Designing a minibinder against Clostridium Gp12

The surface that this binder covers on the Clostridium protein Gp12 is formed by two helical stretches and nearby loops, with a mix of aromatic, aliphatic, polar and charged side chains. The binder is a helical protein of 89 residues that starts with its first and fourth helices against this surface.

Target sequence: MKLILNGKEYKVDKITRKKNTIFNEAYEKIKVKAETNAEFNDDDLDLMVAIIVKLYDEQFTEDEVNEDMEVADIIFNFMQVQIEIQSKLNRNIEKAQKAFQKGK

Starting binder: NSSSSSKELNALFQLSQGITQVVVQSEGPSDEVIEEMLEVVREFLPAEDFDVEEIKRILREVYDAIADDNPEDALNLMMEIVELYESSQ

Predicted structure:
């Protein structure tokens, strides 16, 4: 996964188990609040920013994100992480499901 | 301080989770899979006058983007669906 901040591209090639855990915990908190609220509030955005910085191994700071990234881009980057994690997890489940159906 | 863009991003947030789940549980972009993706769209973006053929075309591109590990393209395409919904209101 990658993002552009202040004209520089940052990359993370591997989502470790630790990173997956911290992301999923934040995602679930935001999802629950999003289901009850029509809007993302400042606490949701602060959490998204904090997690993005942690996932990118603090290659940039929360202040840099909050100063230089538009709100929509913060949310878009958070959703991109969700898609990538969900895709990688379910590829492994799909492989196991095919083996199960075949071998019963 | 509420805005329509914040509401749209909430809708996109929910749409992207449901669409991605359909894609990753499928074995390819069959007509049945595209119909399942359309059902997710209808759940979160209830409109009577959708251009169904245009939405399905976009959903095929969303499928391919997710399958190719291209989440940025997938989200931009799903945002096009949200924008089409808004223009129909």
């Amino acid at each position: 996964m990658k993002l552009i901040l202040n004209g520089k591209e940052y990359k993370v090639d591997k989502i470790t188990r630790k990173k997956n855990t911290i992301f999923n915990e934040a995602y679930e908190k935001i999802k629950v609040k999003a289901e009850t609220n029509a809007e993302f509030n400042d606490d949701d955005l602060d959490l998204m920013v904090a997690i993005i910085v942690k996932l990118y191994d603090e290659q940039f700071t929360e202040d840099e994100v909050n100063e230089d990234m538009e709100v929509a881009d913060i949310i878009f980057n958070f959703m991109q992480v969700q898609i990538e994690i969900q895709s990688k997890l379910n590829r492994n489940i799909e492989k196991a499901q095919k083996a199960f159906q075949k071998g019963k | 301080n509420s805005s329509s863009s914040s509401k749209e991003l909430n809708a996109l947030f929910q749409l992207s989770q449901g669409i991605t789940q359909v894609v990753v549980q499928s074995e390819g972009p069959s007509d049945e899979v595209i119909e399942e993706m359309l059902e997710v769209v209808r759940e979160f973006l209830p409109a009577e006058d959708f251009d169904v053929e245009e939405i399905k075309r976009i959903l095929r591109e969303v499928y391919d983007a997710i399958a190719d590990d291209n989440p940025e393209d997938a989200l931009n395409l799903m945002m096009e669906i949200v924008e089409l919904y808004e223009s129909s209101q």

Structures and binding effects alike are computed, not measured, and may be mistaken. Each step makes one substitution in the running best, which at first is the starting binder.

Could Q17L boost affinity for the target? It replaces Gln17 on the binder's first helix, which rests against target Tyr27. No, it is predicted to reduce binding, and it is dropped. Leucine touches target Tyr27 and Lys31, while binder Asn10 loses a hydrogen bond to the backbone of target Asn37 and its packing against Ala38. A purely nonpolar side chain may be a poor neighbour for the polar tips of tyrosine and lysine.

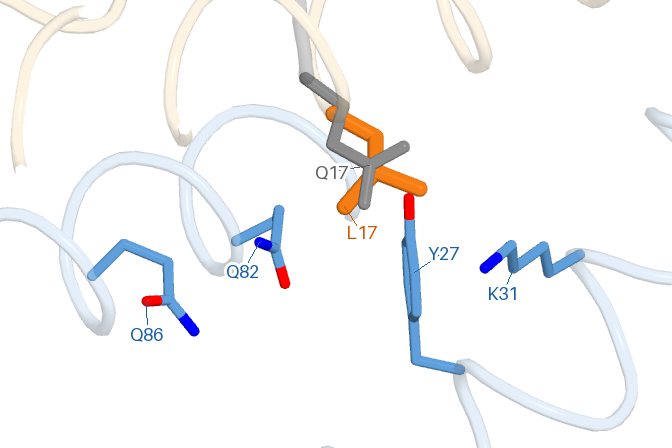
Q17L near target Tyr27 and Lys31, with the old side chain in gray, the new one in orange and target residues in blue. Dashes in these pictures mark polar contacts in a single prediction; the text follows the consensus of the predictions, so the two can differ.

Binder Met78, on the fourth helix, only grazes target Ile83. Is predicted binding up, down or flat after M78L? Flat, so methionine stays. Leucine makes no lasting target contact, which suggests that the original touch matters little.

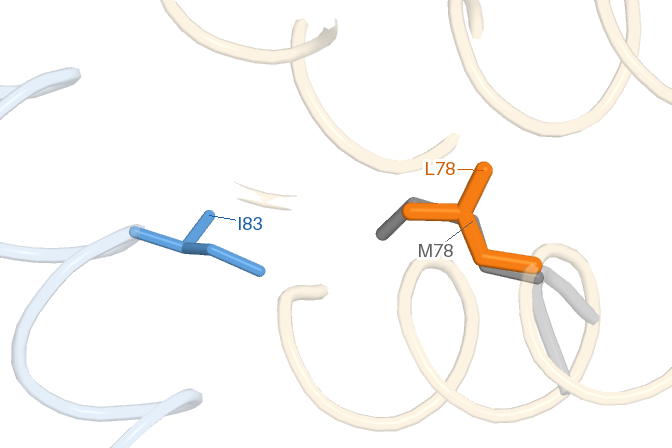
M78L beside target Ile83.

Lys7, on the binder's first helix, brushes target Ala38. Is the effect of K7F on affinity positive, negative or null? About null, by prediction, and lysine remains. The ring finds no stable partner. Elsewhere, binder Gln14 gains contact with target Ala34 while binder Leu9 and Asn10 lose some packing, shifts that may offset each other.

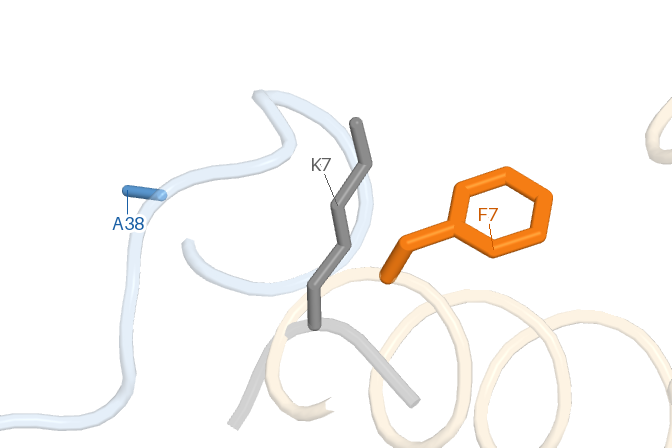
K7F beside target Ala38.

Ser6, early in the binder's first helix, lies against Glu39 in a target loop. Is S6N affinity-enhancing, affinity-reducing or affinity-neutral? Affinity-enhancing, as modelled, and it joins the running best. Asparagine touches target Glu39 and Phe40 and hydrogen bonds to the Phe40 backbone. Its longer reach may help secure the loop, although binder Asn10 also trades hydrogen bonds for packing there, so the gain cannot be pinned on one bond.

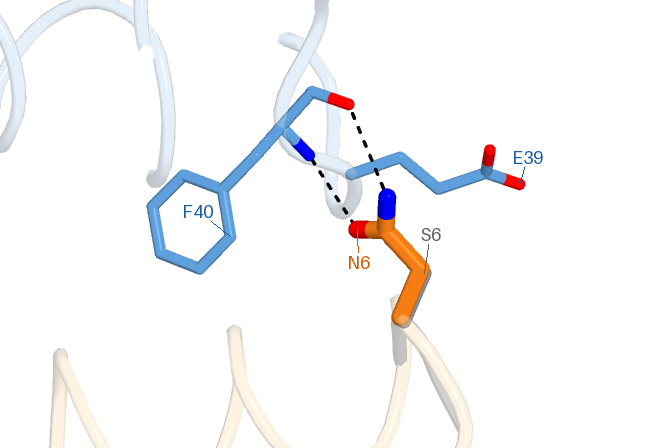
S6N with target Glu39 and Phe40.

Pro71, on the binder's fourth helix, meets target Gln80, Ile83 and Glu84. Is the P71A variant worth pursuing? Not for binding, which is predicted to be about unchanged, so proline stays. Alanine still reaches target Gln80 and Ile83, suggesting that a small side chain suffices here.

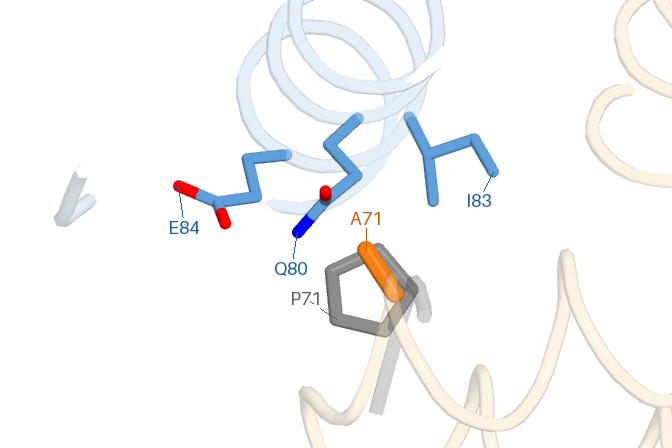
P71A with target Gln80, Ile83 and Glu84.

In the running best, binder Gln17 now touches target Tyr27 and Lys31 and hydrogen bonds to the lysine. Is the Q17D variant going to bind worse? No, it is expected to bind better, and Q17D is carried forward with S6N. Aspartate keeps both neighbours, forming a hydrogen bond with Tyr27 and a salt bridge with Lys31. Its negative carboxylate probably suits the site because it can pair with both a hydroxyl and a positive amine.

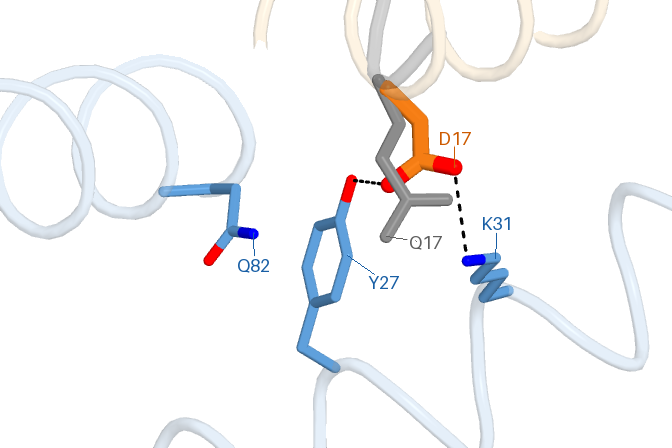
Q17D with target Tyr27, Lys31 and Gln82.

Asp69, in a binder loop, now sits close to target Glu84, which is also negative. Could D69V strengthen binding? No, predicted binding stays level, and aspartate is retained. Valine removes the pairing of like charges and touches target Ser87, Lys88 and Arg91. These apparent gains bring no clear benefit, perhaps because water already screens the repulsion.

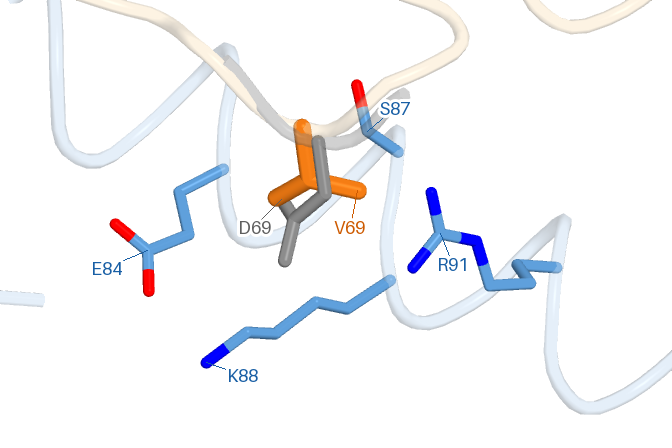
D69V with target Glu84, Ser87, Lys88 and Arg91.

Phe13, on the binder's first helix, nestles among target Tyr27, Ile30, Lys31, Ala34, Phe40, Phe78 and Met79. Does F13N send binding up or down, or leave it flat? Far down, in the prediction, so phenylalanine stays. Asparagine hydrogen bonds to target Tyr27 but packs only against Phe40 and Met79. A small polar group probably leaves this largely hydrophobic pocket underfilled, a loss that the hydrogen bond does not repay.

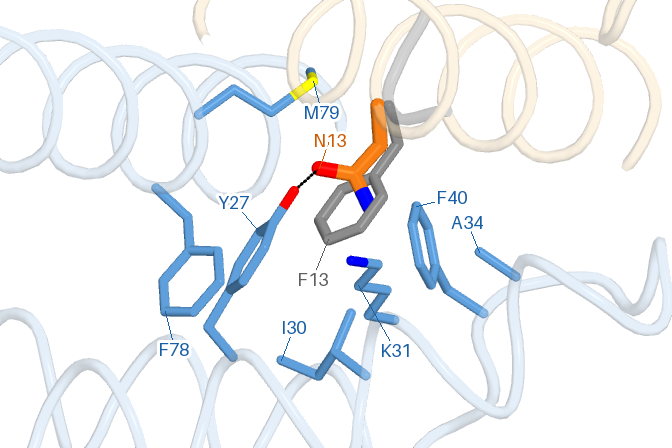
F13N among target Tyr27, Ile30, Phe40, Phe78 and Met79.

Binder Asp17 holds a hydrogen bond to target Tyr27 and a salt bridge to Lys31. Is the computed effect of D17L on affinity positive, negative or null? Strongly negative, and aspartate is kept. Leucine touches both residues but can form neither bond. Leucine has now lost to both glutamine and aspartate, which suggests that this site rewards polar pairing more than contact alone.

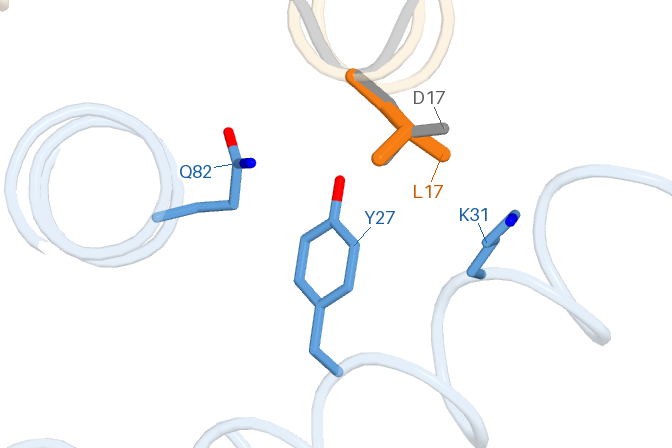
D17L with target Tyr27, Lys31 and Gln82.

Binder Glu27 lies in a loop with no persistent target contact. Does E27D enhance affinity, reduce it or leave it alone? It leaves predicted affinity about the same and is not adopted. Aspartate makes no lasting contact either, so shortening the side chain while keeping its charge probably changes little at the interface.

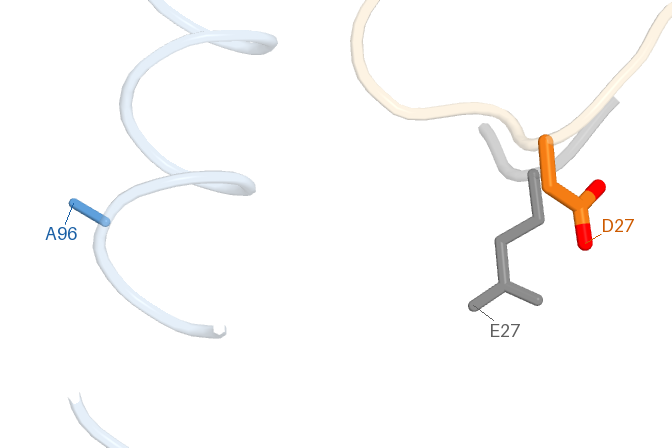
E27D with target Ala96.

Binder Phe13 still occupies the pocket between the target's helices and loop residue Phe40. Is F13K worth pursuing for binding? No, it is predicted to bind far worse and is discarded. Lysine reaches target Tyr27, Ile30, Phe40 and Met79 but misses Lys31, Ala34 and Phe78, and binder Asp17 loses its salt bridge. Burying a charge near target Lys31 is probably costly, and lysine, like asparagine, lacks the ring's broad nonpolar face.

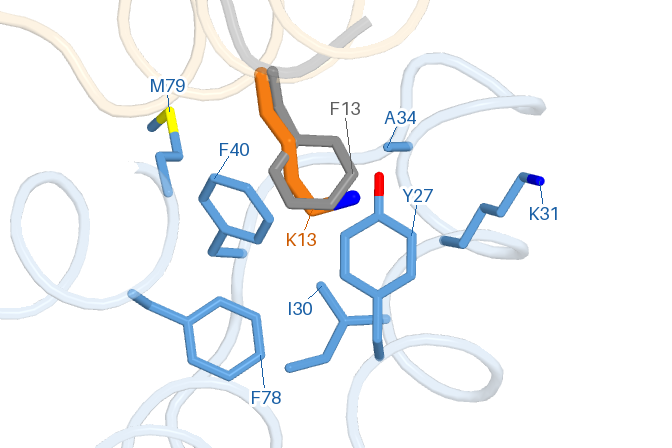
F13K among target Tyr27, Ile30, Lys31, Phe40, Phe78 and Met79.

Binder Asn6 touches target Glu39 and hydrogen bonds to the Phe40 backbone. Will the reversal N6S make binding worse? No, the two are expected to bind about equally, and asparagine stays. Serine keeps the Glu39 contact without the hydrogen bond. The earlier advantage of asparagine may therefore depend on context, mattering less with binder Asp17 in place.

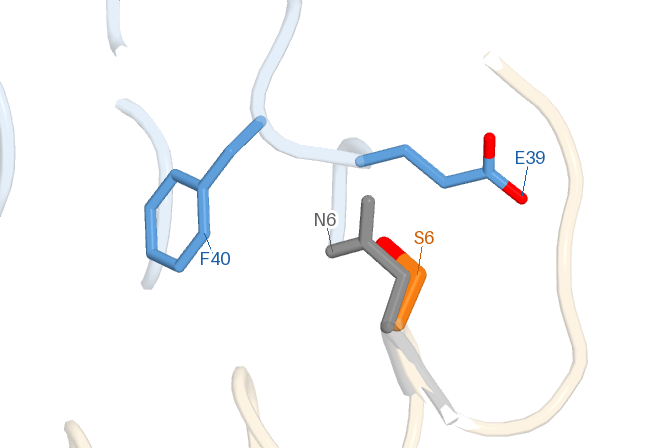
N6S with target Glu39 and Phe40.

Ala74, on the binder's fourth helix, has no regular contact with the target. Could A74L boost binding? No, modelled binding falls sharply, so alanine remains. Leucine reaches target Ile83, but binder Leu12 parts from target Phe76, binder Pro71 from target Ile83, and binder Leu75 from target Met79. The extra bulk probably disturbs how the helices sit together on the target.

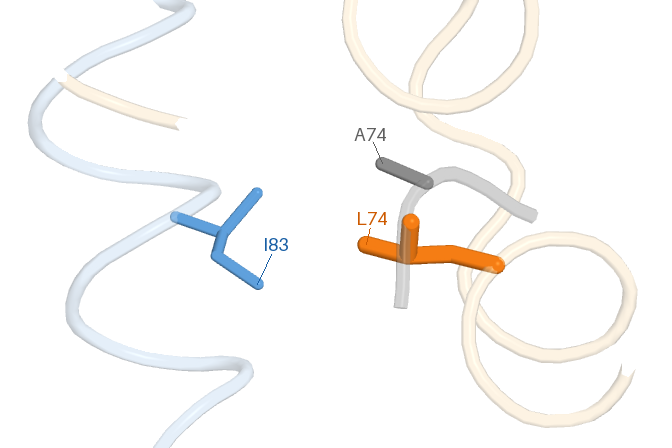
A74L beside target Ile83.

Gln14, on the binder's first helix, rests on target Ala34 and hydrogen bonds to its backbone and to target Asn37. Up, down or flat: where does predicted binding go after Q14V? Flat, and glutamine is retained. Valine gives up those bonds and lies against target Ala34 and Glu35. Either the bonds add little or the packing makes up for them.

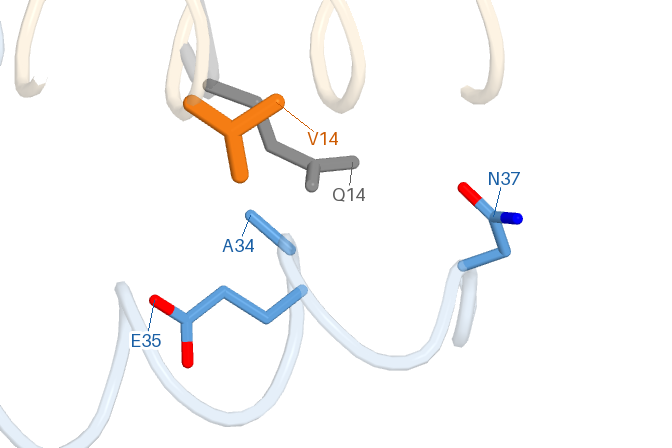
Q14V with target Ala34, Glu35 and Asn37.

Binder Asn76, on the fourth helix, makes only glancing contact with target Phe76. Is the effect of N76E positive, negative or null? Essentially null for computed affinity, so the running best stands. Glutamate has no settled target partner, and its charge probably stays in water.

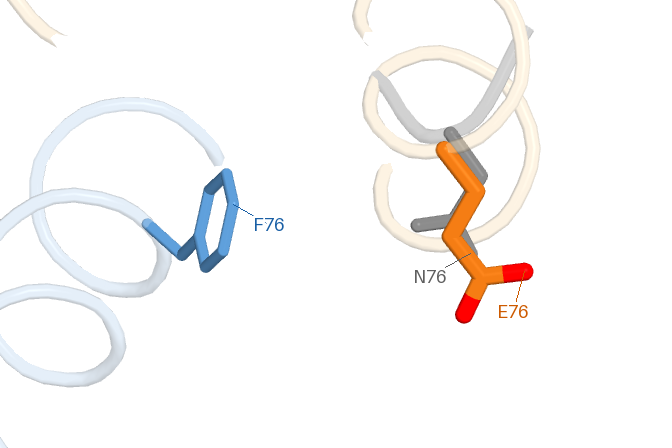
N76E beside target Phe76.

Leu75, on the binder's fourth helix, presses against target Phe76, Met79, Gln80 and Ile83. Would you class L75H as affinity-enhancing, affinity-reducing or affinity-neutral? Strongly affinity-reducing, by prediction, and it is dropped. Histidine loses target Phe76 while keeping the other neighbours. Its polar ring is probably a poor match for this mostly hydrophobic helix face.

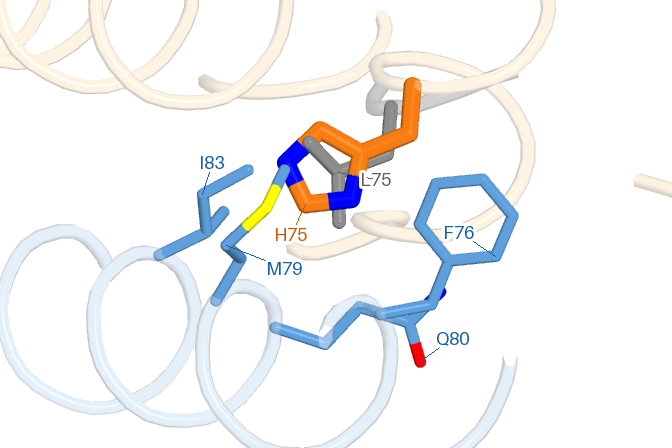
L75H with target Phe76, Met79, Gln80 and Ile83.

Is L75Y, which replaces the same leucine on the same patch, worth pursuing? No, it is expected to bind far worse, so leucine stays. Tyrosine touches target Phe76 and Met79 but loses Gln80 and Ile83, and binder Leu12 loses target Phe76. New contacts from binder Pro71 and Glu72 do not rescue it. Taken with histidine, this suggests that flat rings bearing polar groups fit less well than a branched aliphatic side chain.

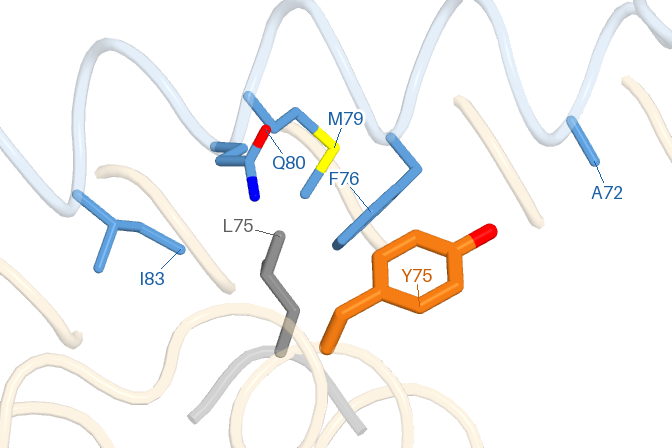
L75Y with target Ala72, Phe76, Met79, Gln80 and Ile83.

N76Q lengthens binder Asn76, which just skims target Phe76. Is this variant going to bind worse? No, about equally in the prediction, and asparagine is kept. Like glutamate, glutamine forms no lasting target contact, so this position seems to contribute little.

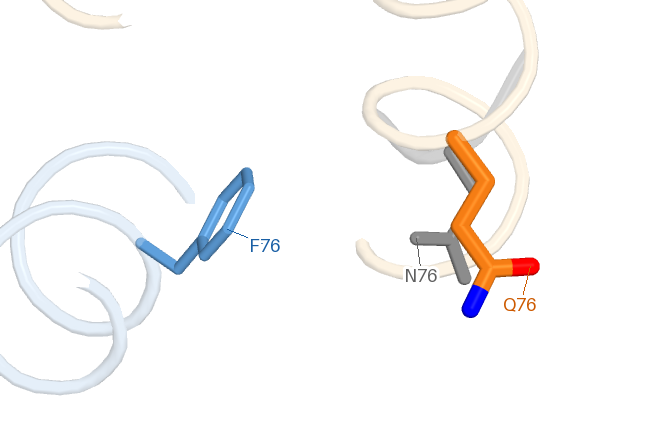
N76Q beside target Phe76.

Glu43, on the binder's second helix, lies away from the target. Could E43K boost affinity? Yes, it is predicted to improve binding, and it enters the running best. Lys43 makes no stable target contact either, but binder Lys7 gains packing and a salt bridge with target Glu39, which binder Asn10 now also touches. The charge reversal might act through long-range electrostatics or a small shift in the binder, but the contacts do not establish how.

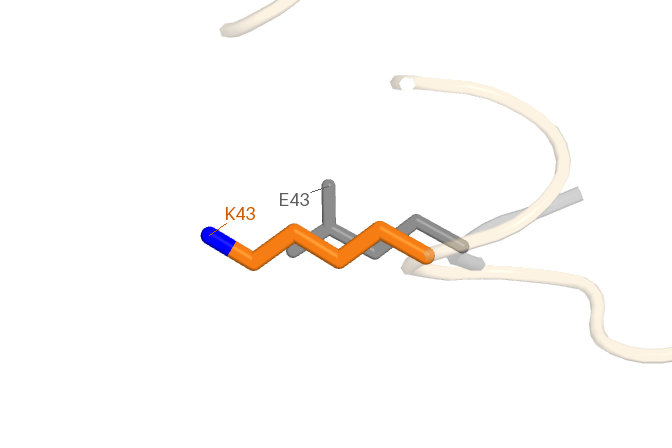
E43K, with no target residue near enough to be drawn.

The best design overall carries S6N, Q17D and E43K. It is predicted to bind far better than the starting binder, and its interface is modelled with confidence.

Final binder: NSSSSNKELNALFQLSDGITQVVVQSEGPSDEVIEEMLEVVRKFLPAEDFDVEEIKRILREVYDAIADDNPEDALNLMMEIVELYESSQ

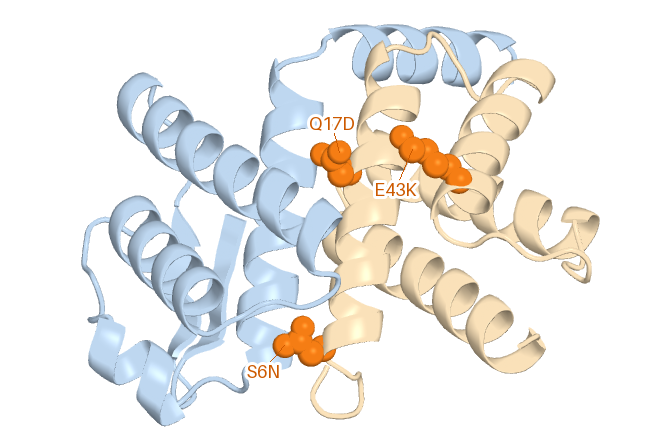
The whole final complex, with the target in pale blue, the binder in pale orange and the side chains changed by S6N, Q17D and E43K as orange spheres.

The predictions favor a well-fitted hydrophobic centre with matched polar groups beside it. Binder position 13 does best with phenylalanine in the pocket lined by target Tyr27, Ile30, Phe40, Phe78 and Met79. Position 75 does best with leucine against target Phe76, Met79, Gln80 and Ile83. Position 17 favors aspartate, paired with target Tyr27 and Lys31.

The support for other choices is less direct. Binder Asn6 can bond to the backbone of target Phe40, though serine does about as well once Asp17 is present. Lysine is favored over glutamate at binder position 43, and comes with a salt bridge from binder Lys7 to target Glu39. The substitutions tried at binder positions 7, 14, 27, 69, 71, 76 and 78 make little predicted difference.

The predictions argue against small polar or charged side chains at binder position 13, histidine or tyrosine at 75, nonpolar leucine at 17, and added bulk at 74, where a new contact comes at the expense of the packing around it.